# Fitting a helical minibinder to a DUF2087 protein

A protein surface rich in leucine, alanine and glycine poses a problem of shape. Nonpolar side chains gain by being buried against it, but they must fit its contours, while any polar group buried with them needs a partner. Such a surface was the site addressed here, on a DUF2087 domain-containing protein from Cellulomonadaceae, with a 63-residue, three-helix minibinder.

Target sequence: MDPTADDARALARGASQLAALSQPDVAAVVASLPRRPGSTASLTEVATAAGLDIRAVGKAVARGRDAGVLRLEGDAVGLDPDGADRAVADLVARTPLGAALVERPELRAEAPYGMVHGVPSGEQAHALLQVVVEQLPREEMTEPQVTALLGHLGDDPVGLRRALVDAGLPWRTPDGSRYRRQDAA

Starting binder: MFYKKLIKASLFLVISLFSTNPKFSKKEKEEAFKKAKKLKKNGDPKGAYKFIKKSLKLLKKKS

Co-folded model of the target and the binder:
């Protein structure tokens, strides 16, 4: 099994939704819709609000449906937040941190896209850092190696590395040149 | 809006794939991180999808 193919498939799906959203008519339709979840507008209402003729609305809605960003039931057009949420969930599930946090909703709030933003602080910081360490390989690593691996767990891998060291995770060799996971039981 | 979540999740997965691929240099990984950070702030769906497509081609080429 090639897990890279699944990663590429999730990314291609997300790219397809973003490509649809970048098209002017689709963007105009999306912008014209009520922002309340579940709200809809008729094709005629969308045409008026978006400044598009009804044929252009129909084509934009069809494209948005195919990409999973819009839905149409009868003549009622709405945002498809479930489609976008499913695409996001698929992407997050491909990340090690996102997969590890499926059963930890309190920690998921601290890593909302399967990635740590900045350096964890607050009540859940230590617990989140422990999960981060669990995603690292067990072999001893150099500082550049551990920093590179942390780059797929957070958007500030240097800061995250320092936070792990400050929390006692992972261990460092006495000369500070190597890193090893703390969770070795 | 909701597409910001999609941009963030997509860019994080791309960065994760670059970070774990030894065929990318440290400089290439740092440049990708920097570009992804800028695209996350901008919330630009066109820029994001172009970056994702380019990244997929590079990942396939170096796989």
């Amino acid at each position: 099994m090639d897990p890279t193919a699944d990663d590429a498939r999730a990314l291609a799906r997300g790219a397809s939704q973003l490509a649809a959203l970048s098209q002017p008519d689709v963007a105009a339709v999306v912008a014209s819709l009520p922002r309340r979840p579940g709200s809809t507008a008729s094709l005629t209402e969308v045409a008026t609000a978006a400044g598009l003729d009804i044929r252009a609305v129909g084509k934009a809605v069809a494209r948005g449906r195919d990409a999973g960003v819009l839905r149409l039931e009868g003549d009622a057009v709405g945002l498809d937040p479930d489609g976008a949420d499913r695409a996001v969930a698929d992407l997050v599930a491909r990340t090690p941190l996102g997969a590890a946090l499926v059963e930890r909703p309190e920690l998921r709030a601290e890593a909302p896209y399967g990635m740590v933003h900045g350096v964890p602080s607050g009540e859940q910081a230590h617990a989140l850092l422990q999960v981060v360490v669990e995603q690292l390989p067990r072999e001893e690593m150099t500082e550049p190696q551990v920093t590179a691996l942390l780059g797929h767990l957070g958007d500030d891998p240097v800061g995250l590395r320092r936070a792990l060291v400050d929390a006692g995770l992972p261990w460092r060799t006495p000369d500070g040149s190597r890193y090893r996971r703390q969770d070795a039981a | 809006m909701f597409y910001k979540k999609l941009i963030k999740a997509s860019l994080f997965l791309v960065i994760s794939l670059f970070s774990t691929n030894p065929k990318f240099s440290k400089k290439e990984k740092e440049e990708a991180f920097k570009k992804a950070k800028k695209l996350k702030k901008n919330g630009d769906p066109k820029g994001a999808y172009k970056f994702i497509k380019k990244s997929l081609k590079l990942l396939k080429k170096k796989s």

All structures and binding outcomes came from computer modelling, and none was measured. Each variant was built from the best design so far and compared with it.

## The first helix and its flanking contacts

The first variant had valine in place of the binder's Thr20, tyrosine in place of Lys40 and phenylalanine in place of Tyr49. It was predicted to bind far more weakly, and the starting design was retained. Thr20, on helix 1, had touched the target's His152; Lys40, on helix 2, had formed a salt bridge with Asp155; and Tyr49, on helix 3, had covered Ala15, Leu18 and Ala19. Two hydroxyls and a charge went together, and no reliable binding arrangement remained to show which mattered.

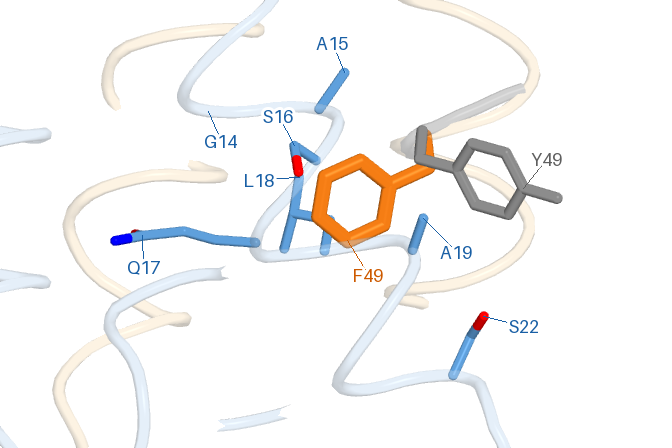
Phenylalanine (orange) in place of Tyr49 (gray), overlaid on the earlier pose near the target's Ala15, Leu18 and Ala19 (blue). In every panel, a dashed line is a polar contact in that particular model; some don't hold up in repeat predictions, and the text doesn't count them.

Isoleucine in place of the binder's Phe2 came out ahead in the prediction and was carried forward. At the start of helix 1, the ring had rested against the target's Leu21, Val69, Leu79 and Ala84, whereas isoleucine lay against Ala84 and Asp85. The binder's Leu6 traded the target's Gly14, Gln17 and Ala87 for Ala84, while binder Leu13 reached target Thr95 and binder Phe33 reached target His152. The smaller side chain may have let the whole binder settle differently.

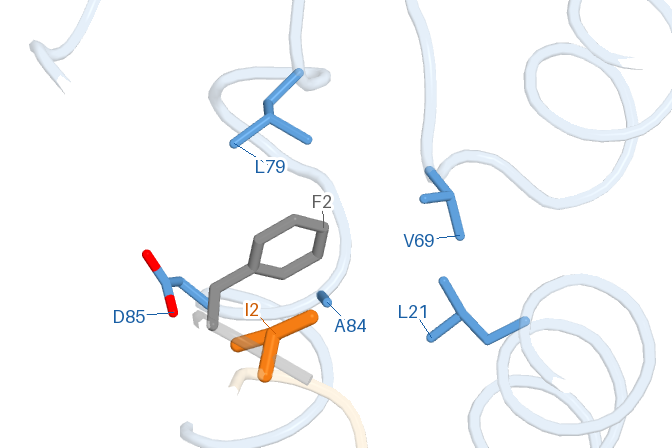
Isoleucine in place of Phe2, with the target's Leu21, Val69, Leu79, Ala84 and Asp85.

With valine in place of Lys5 and isoleucine in place of Tyr49, the binder fell far behind in the prediction. Its lysine had stretched along the target's Val88 and Tyr113, and its tyrosine across Ala15, Leu18 and Ala19. The model could no longer place the binder with confidence. Shorter, branched side chains may have lacked the reach, though either substitution could have been responsible.

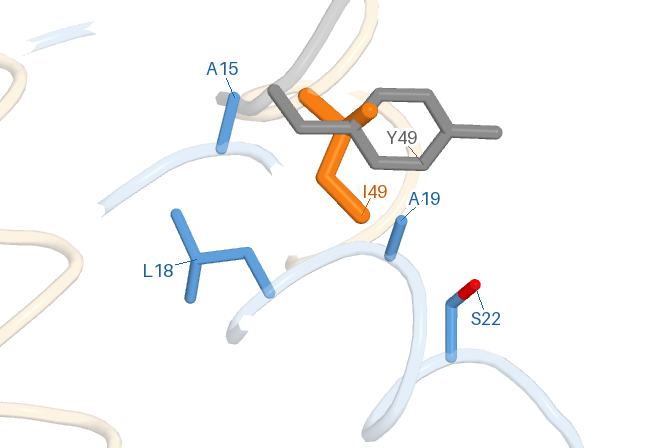
Isoleucine in place of Tyr49, with the target's Ala15, Leu18 and Ala19.

## The middle of the binding face

A variant with isoleucine in place of the binder's Leu6 and glutamate in place of Ala9 was predicted to bind much more weakly. Leu6 had sat among the target's Leu18, Ala84 and Val88, and Ala9 against Leu91. No dependable pose emerged. Burying a carboxylate beside leucine is usually costly, but the altered branching at position 6 may also have hurt.

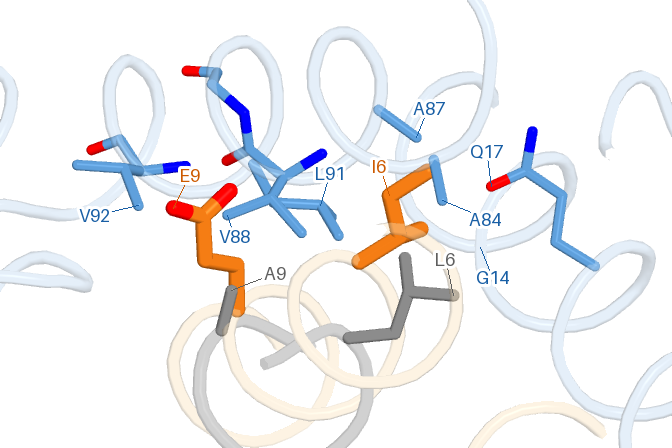
Isoleucine and glutamate in place of Leu6 and Ala9, overlaid on the earlier pose near the target's Ala84, Val88 and Leu91.

Proline in place of the binder's Ile7 also came out far behind in the prediction. Isoleucine had leaned on the target's Leu18, and the variant had no clear docking position. Proline lacks the amide hydrogen that helical hydrogen bonding requires, so it probably distorted helix 1.

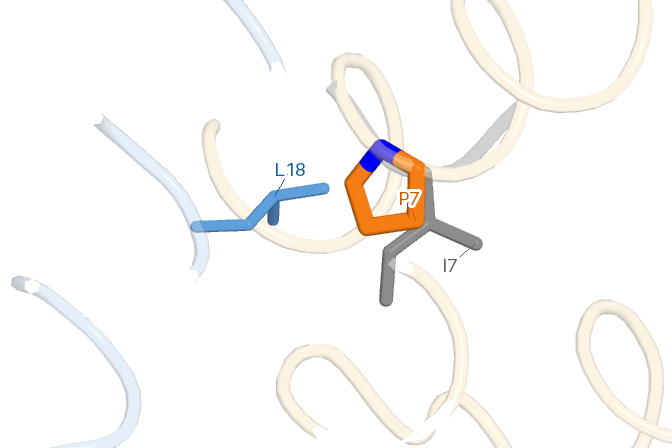
Proline in place of Ile7, overlaid on the earlier pose beside the target's Leu18.

Lysine in place of the binder's Ser10 made the predicted binding much weaker. The serine had only grazed the target's Leu11, Gly14, Leu18 and Leu91, yet with lysine the pose became uncertain. A light contact need not mean spare room: this nonpolar space probably could not hold a long, charged side chain.

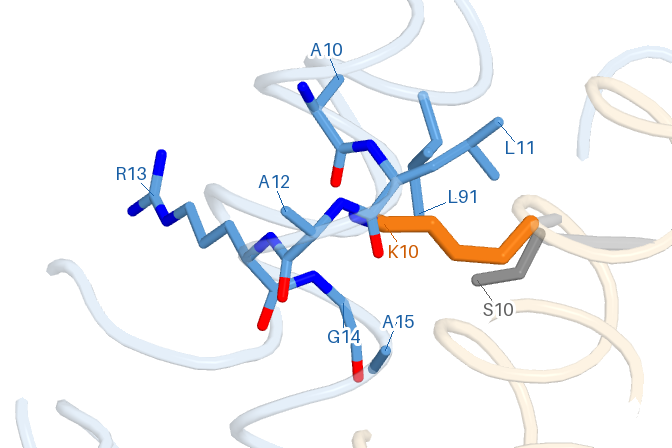
Lysine in place of Ser10, overlaid on the earlier pose near the target's Leu11, Gly14 and Leu91.

The next variant put tyrosine in place of the binder's Leu6 and histidine in place of Phe33, and was predicted to bind far more weakly. Leu6 had fitted between the target's Leu18, Ala84 and Val88, while Phe33, on helix 2, had met His152. The model found no convincing complex. Crowding at position 6 and a more polar ring at 33 were both plausible causes.

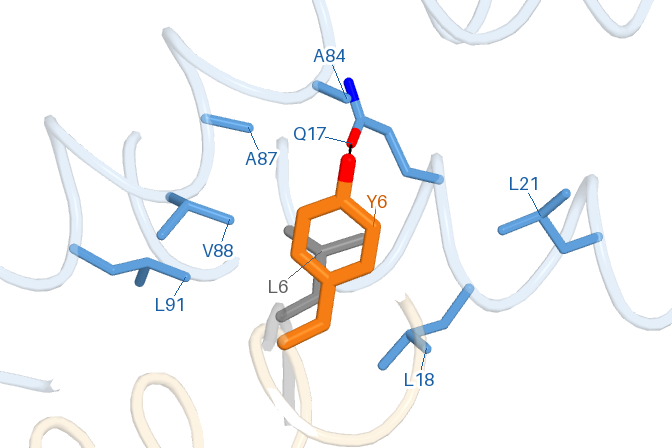
Tyrosine in place of Leu6, with the target's Leu18, Ala84 and Val88.

## The edges of the site

A binder with glutamate in place of Tyr3, arginine in place of Lys5 and methionine in place of Lys8 was predicted to bind more tightly, and became the best design so far. Glu3 kept the contact with the target's Leu21, and Met8 the one with Tyr113. Arg5 still lay along Val88 and Tyr113 but added a salt bridge to Asp85. The binder's Phe12 also met the target's Tyr113, while binder Ile2 left Ala84. The new charge pair was an appealing explanation, although no variant separated the three substitutions.

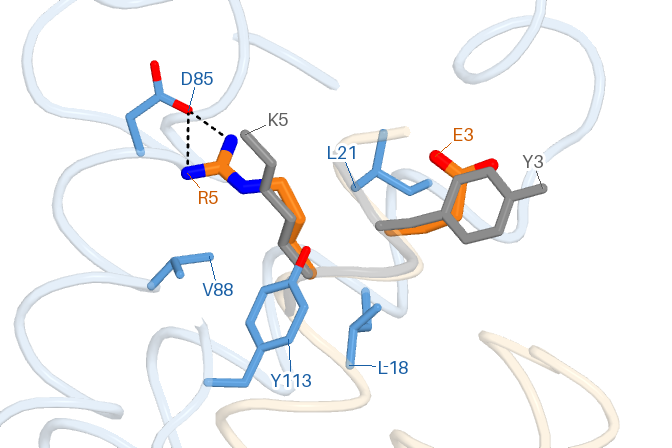
Arginine in place of Lys5 and glutamate in place of Tyr3, with the target's Leu21, Asp85, Val88 and Tyr113.

Asparagine in place of the binder's Lys46 left the prediction essentially unchanged and was not adopted. Both side chains merely brushed the target's Ser22, suggesting that this helix 3 position did not need its positive charge.

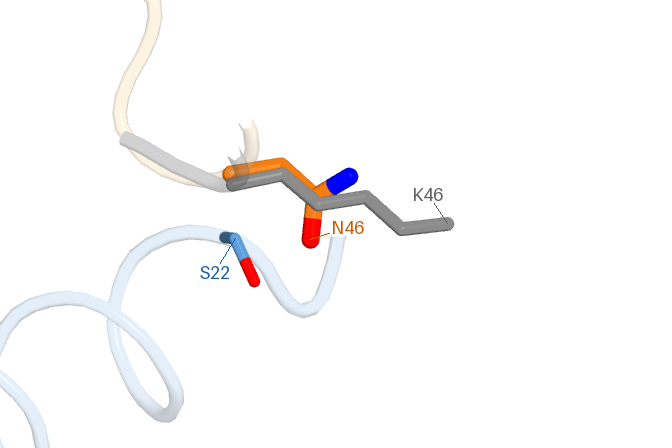
Asparagine in place of Lys46, beside the target's Ser22.

Tyrosine in place of the binder's Ser19 came out far behind in the prediction. The serine, late in helix 1, had made no persistent contact with the target, and the variant could not be docked reliably. The contacts did not explain the loss.

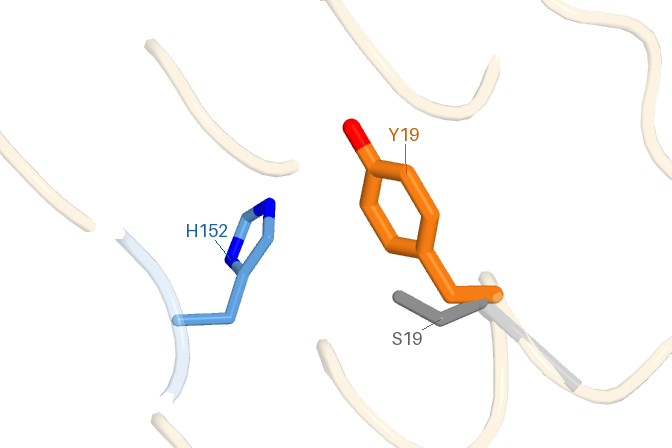
Tyrosine in place of Ser19, overlaid on the earlier pose near the target's His152.

Tyrosine in place of Ser19 was then combined with arginine in place of Leu59, and this binder too was predicted to bind much more weakly. Neither original residue had steadily touched the target, and the pose was again unresolved. The helix 3 arginine evidently did not offset the tyrosine's effect.

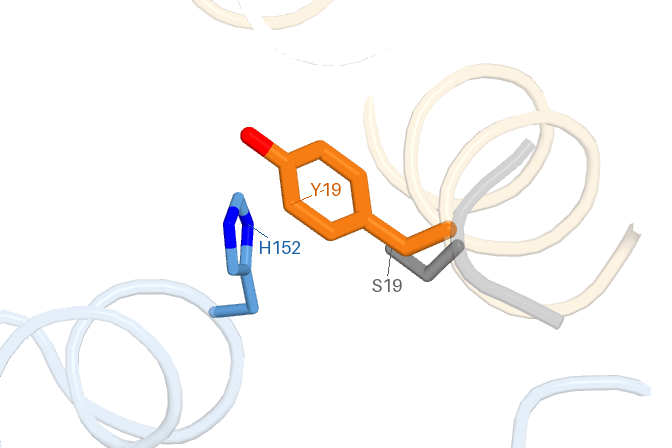
Tyrosine in place of Ser19 in the double variant, overlaid on the earlier pose near the target's His152.

## Along the target's N-terminal helix

With alanine in place of Ser10, proline in place of Lys40 and valine in place of Leu56, the binder came out far behind in the prediction. It still docked, but Ala10 no longer grazed the target's Gly14, and Val56 kept Ala8 and Leu11 while losing Ala12. The binder's Glu3 also left the target's Leu21. Position 40 had no lasting target contact before or after, though proline could have disturbed helix 2. Thinner packing and backbone strain could not be told apart.

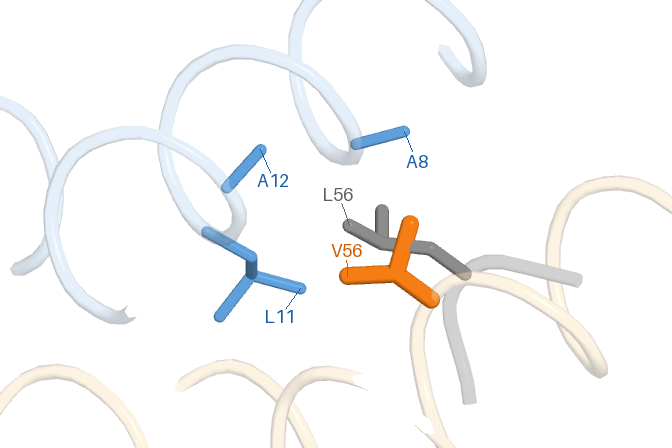
Valine in place of Leu56, with the target's Ala8, Leu11 and Ala12.

Leucine in place of the binder's Pro45 was predicted to bind more weakly. Proline had touched the target's Ser22; leucine added Leu21, and the binder's Ile2 gained Ala84 and Asp85. More contact therefore did not explain the result. Proline often suits the first turn of a helix, and may have helped position helix 3.

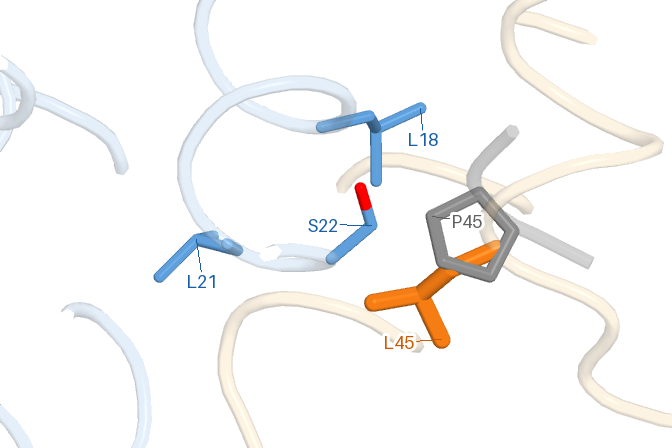
Leucine in place of Pro45, with the target's Leu18, Leu21 and Ser22.

## Around the target's Tyr113 and His152

Histidine in place of the binder's Arg5, together with aspartate in place of Lys46, gave far weaker predicted binding and no trustworthy pose. Arg5 had paired with the target's Asp85 and lain along Val88 and Tyr113, while Lys46 had only skimmed Ser22. The shorter, mostly uncharged histidine was the likelier cause, but a negative charge at 46 was never tested alone.

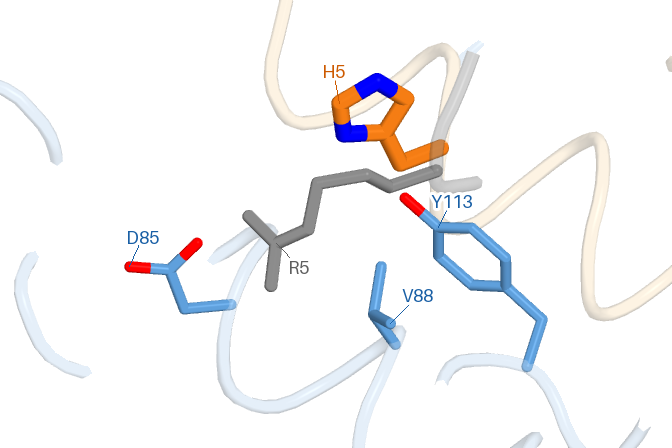
Histidine in place of Arg5, overlaid on the earlier pose near the target's Asp85, Val88 and Tyr113.

Tryptophan in place of the binder's Arg5 likewise fell far behind in the prediction, with no settled pose. The rigid ring could not form a salt bridge with the target's Asp85 and may have fitted poorly beside Val88 and Tyr113. Lysine had been tolerated without that bridge, so a slender, flexible shape probably mattered too.

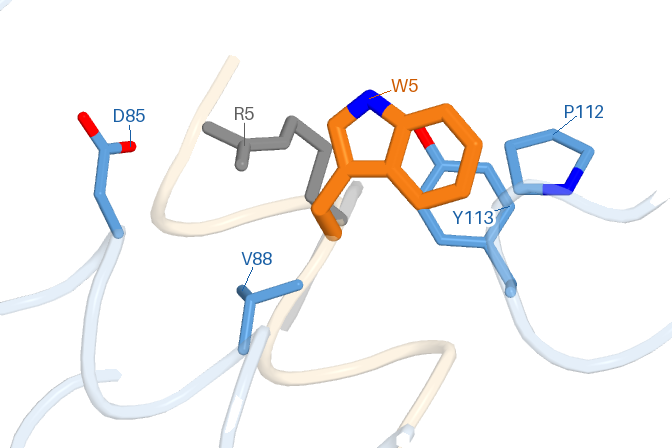
Tryptophan in place of Arg5, overlaid on the earlier pose near the target's Asp85, Val88 and Tyr113.

A variant with asparagine in place of the binder's Phe12 and tyrosine in place of Ser19 was predicted to bind far more tightly and was kept. Phe12 had rested on the target's Tyr113 and Met115; Asn12 retained Met115 and hydrogen-bonded to the backbone of Tyr113. Tyr19 now lay against Gly151 and His152. The binder's Phe33 gained the target's Gly151, Asp155 and Pro157, while binder Leu56 lost Ala12. Tyr19 alone had been harmful in the same background, so Asn12 made the difference, perhaps by letting helix 1 shift to accommodate the ring. Asn12 was never tried alone, leaving the tyrosine's own contribution unknown.

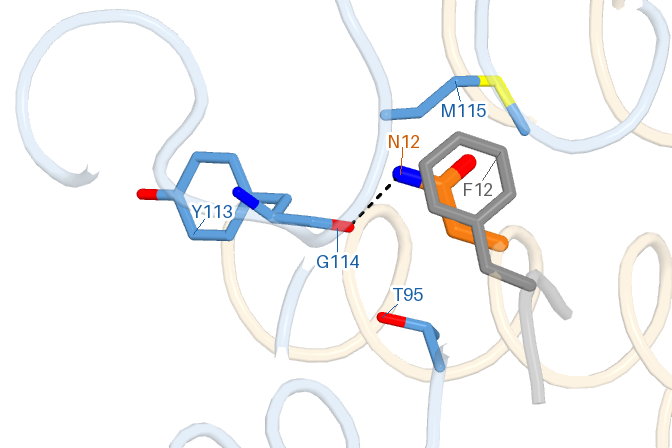
Asparagine in place of Phe12, with the target's Tyr113, Gly114 and Met115.

## The interface as a whole

This last variant was the best overall. It carried Ile2, Glu3, Arg5, Met8, Asn12 and Tyr19, had a confidently modelled interface, and was predicted to bind far more tightly than the starting design.

Final binder: MIEKRLIMASLNLVISLFYTNPKFSKKEKEEAFKKAKKLKKNGDPKGAYKFIKKSLKLLKKKS

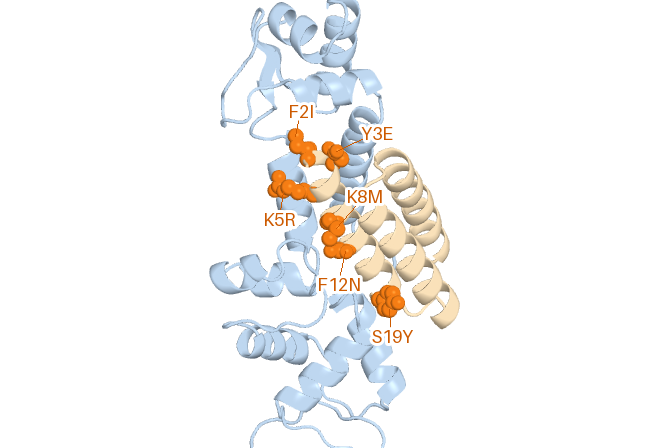
The final complex, with the target pale blue, the binder pale orange and the side chains that differ from the start as orange spheres.

The predictions favored an unbroken first helix with a compact nonpolar face. Binder Leu6, Ile7, Ala9 and Leu13 covered the target's Leu11, Leu18, Val88 and Leu91, with a small residue at 10 and isoleucine preferred to phenylalanine at 2. From helix 3, Tyr49, Ile52 and Leu56 lined the target's N-terminal helix, although none was tested singly.

Around that core, the predictions favored a long, positive side chain at binder position 5, near the target's Asp85, and a small hydrogen-bonding one at 12, facing the Tyr113 backbone. Aromatic rings at 19 and 33 covered the region around the target's Gly151, but tyrosine at 19 was favored only alongside Asn12. The substitutions to avoid were proline at 7, lysine at 10, tryptophan at 5 and leucine at 45, and more tentatively a charge at 9 or a change to Leu6.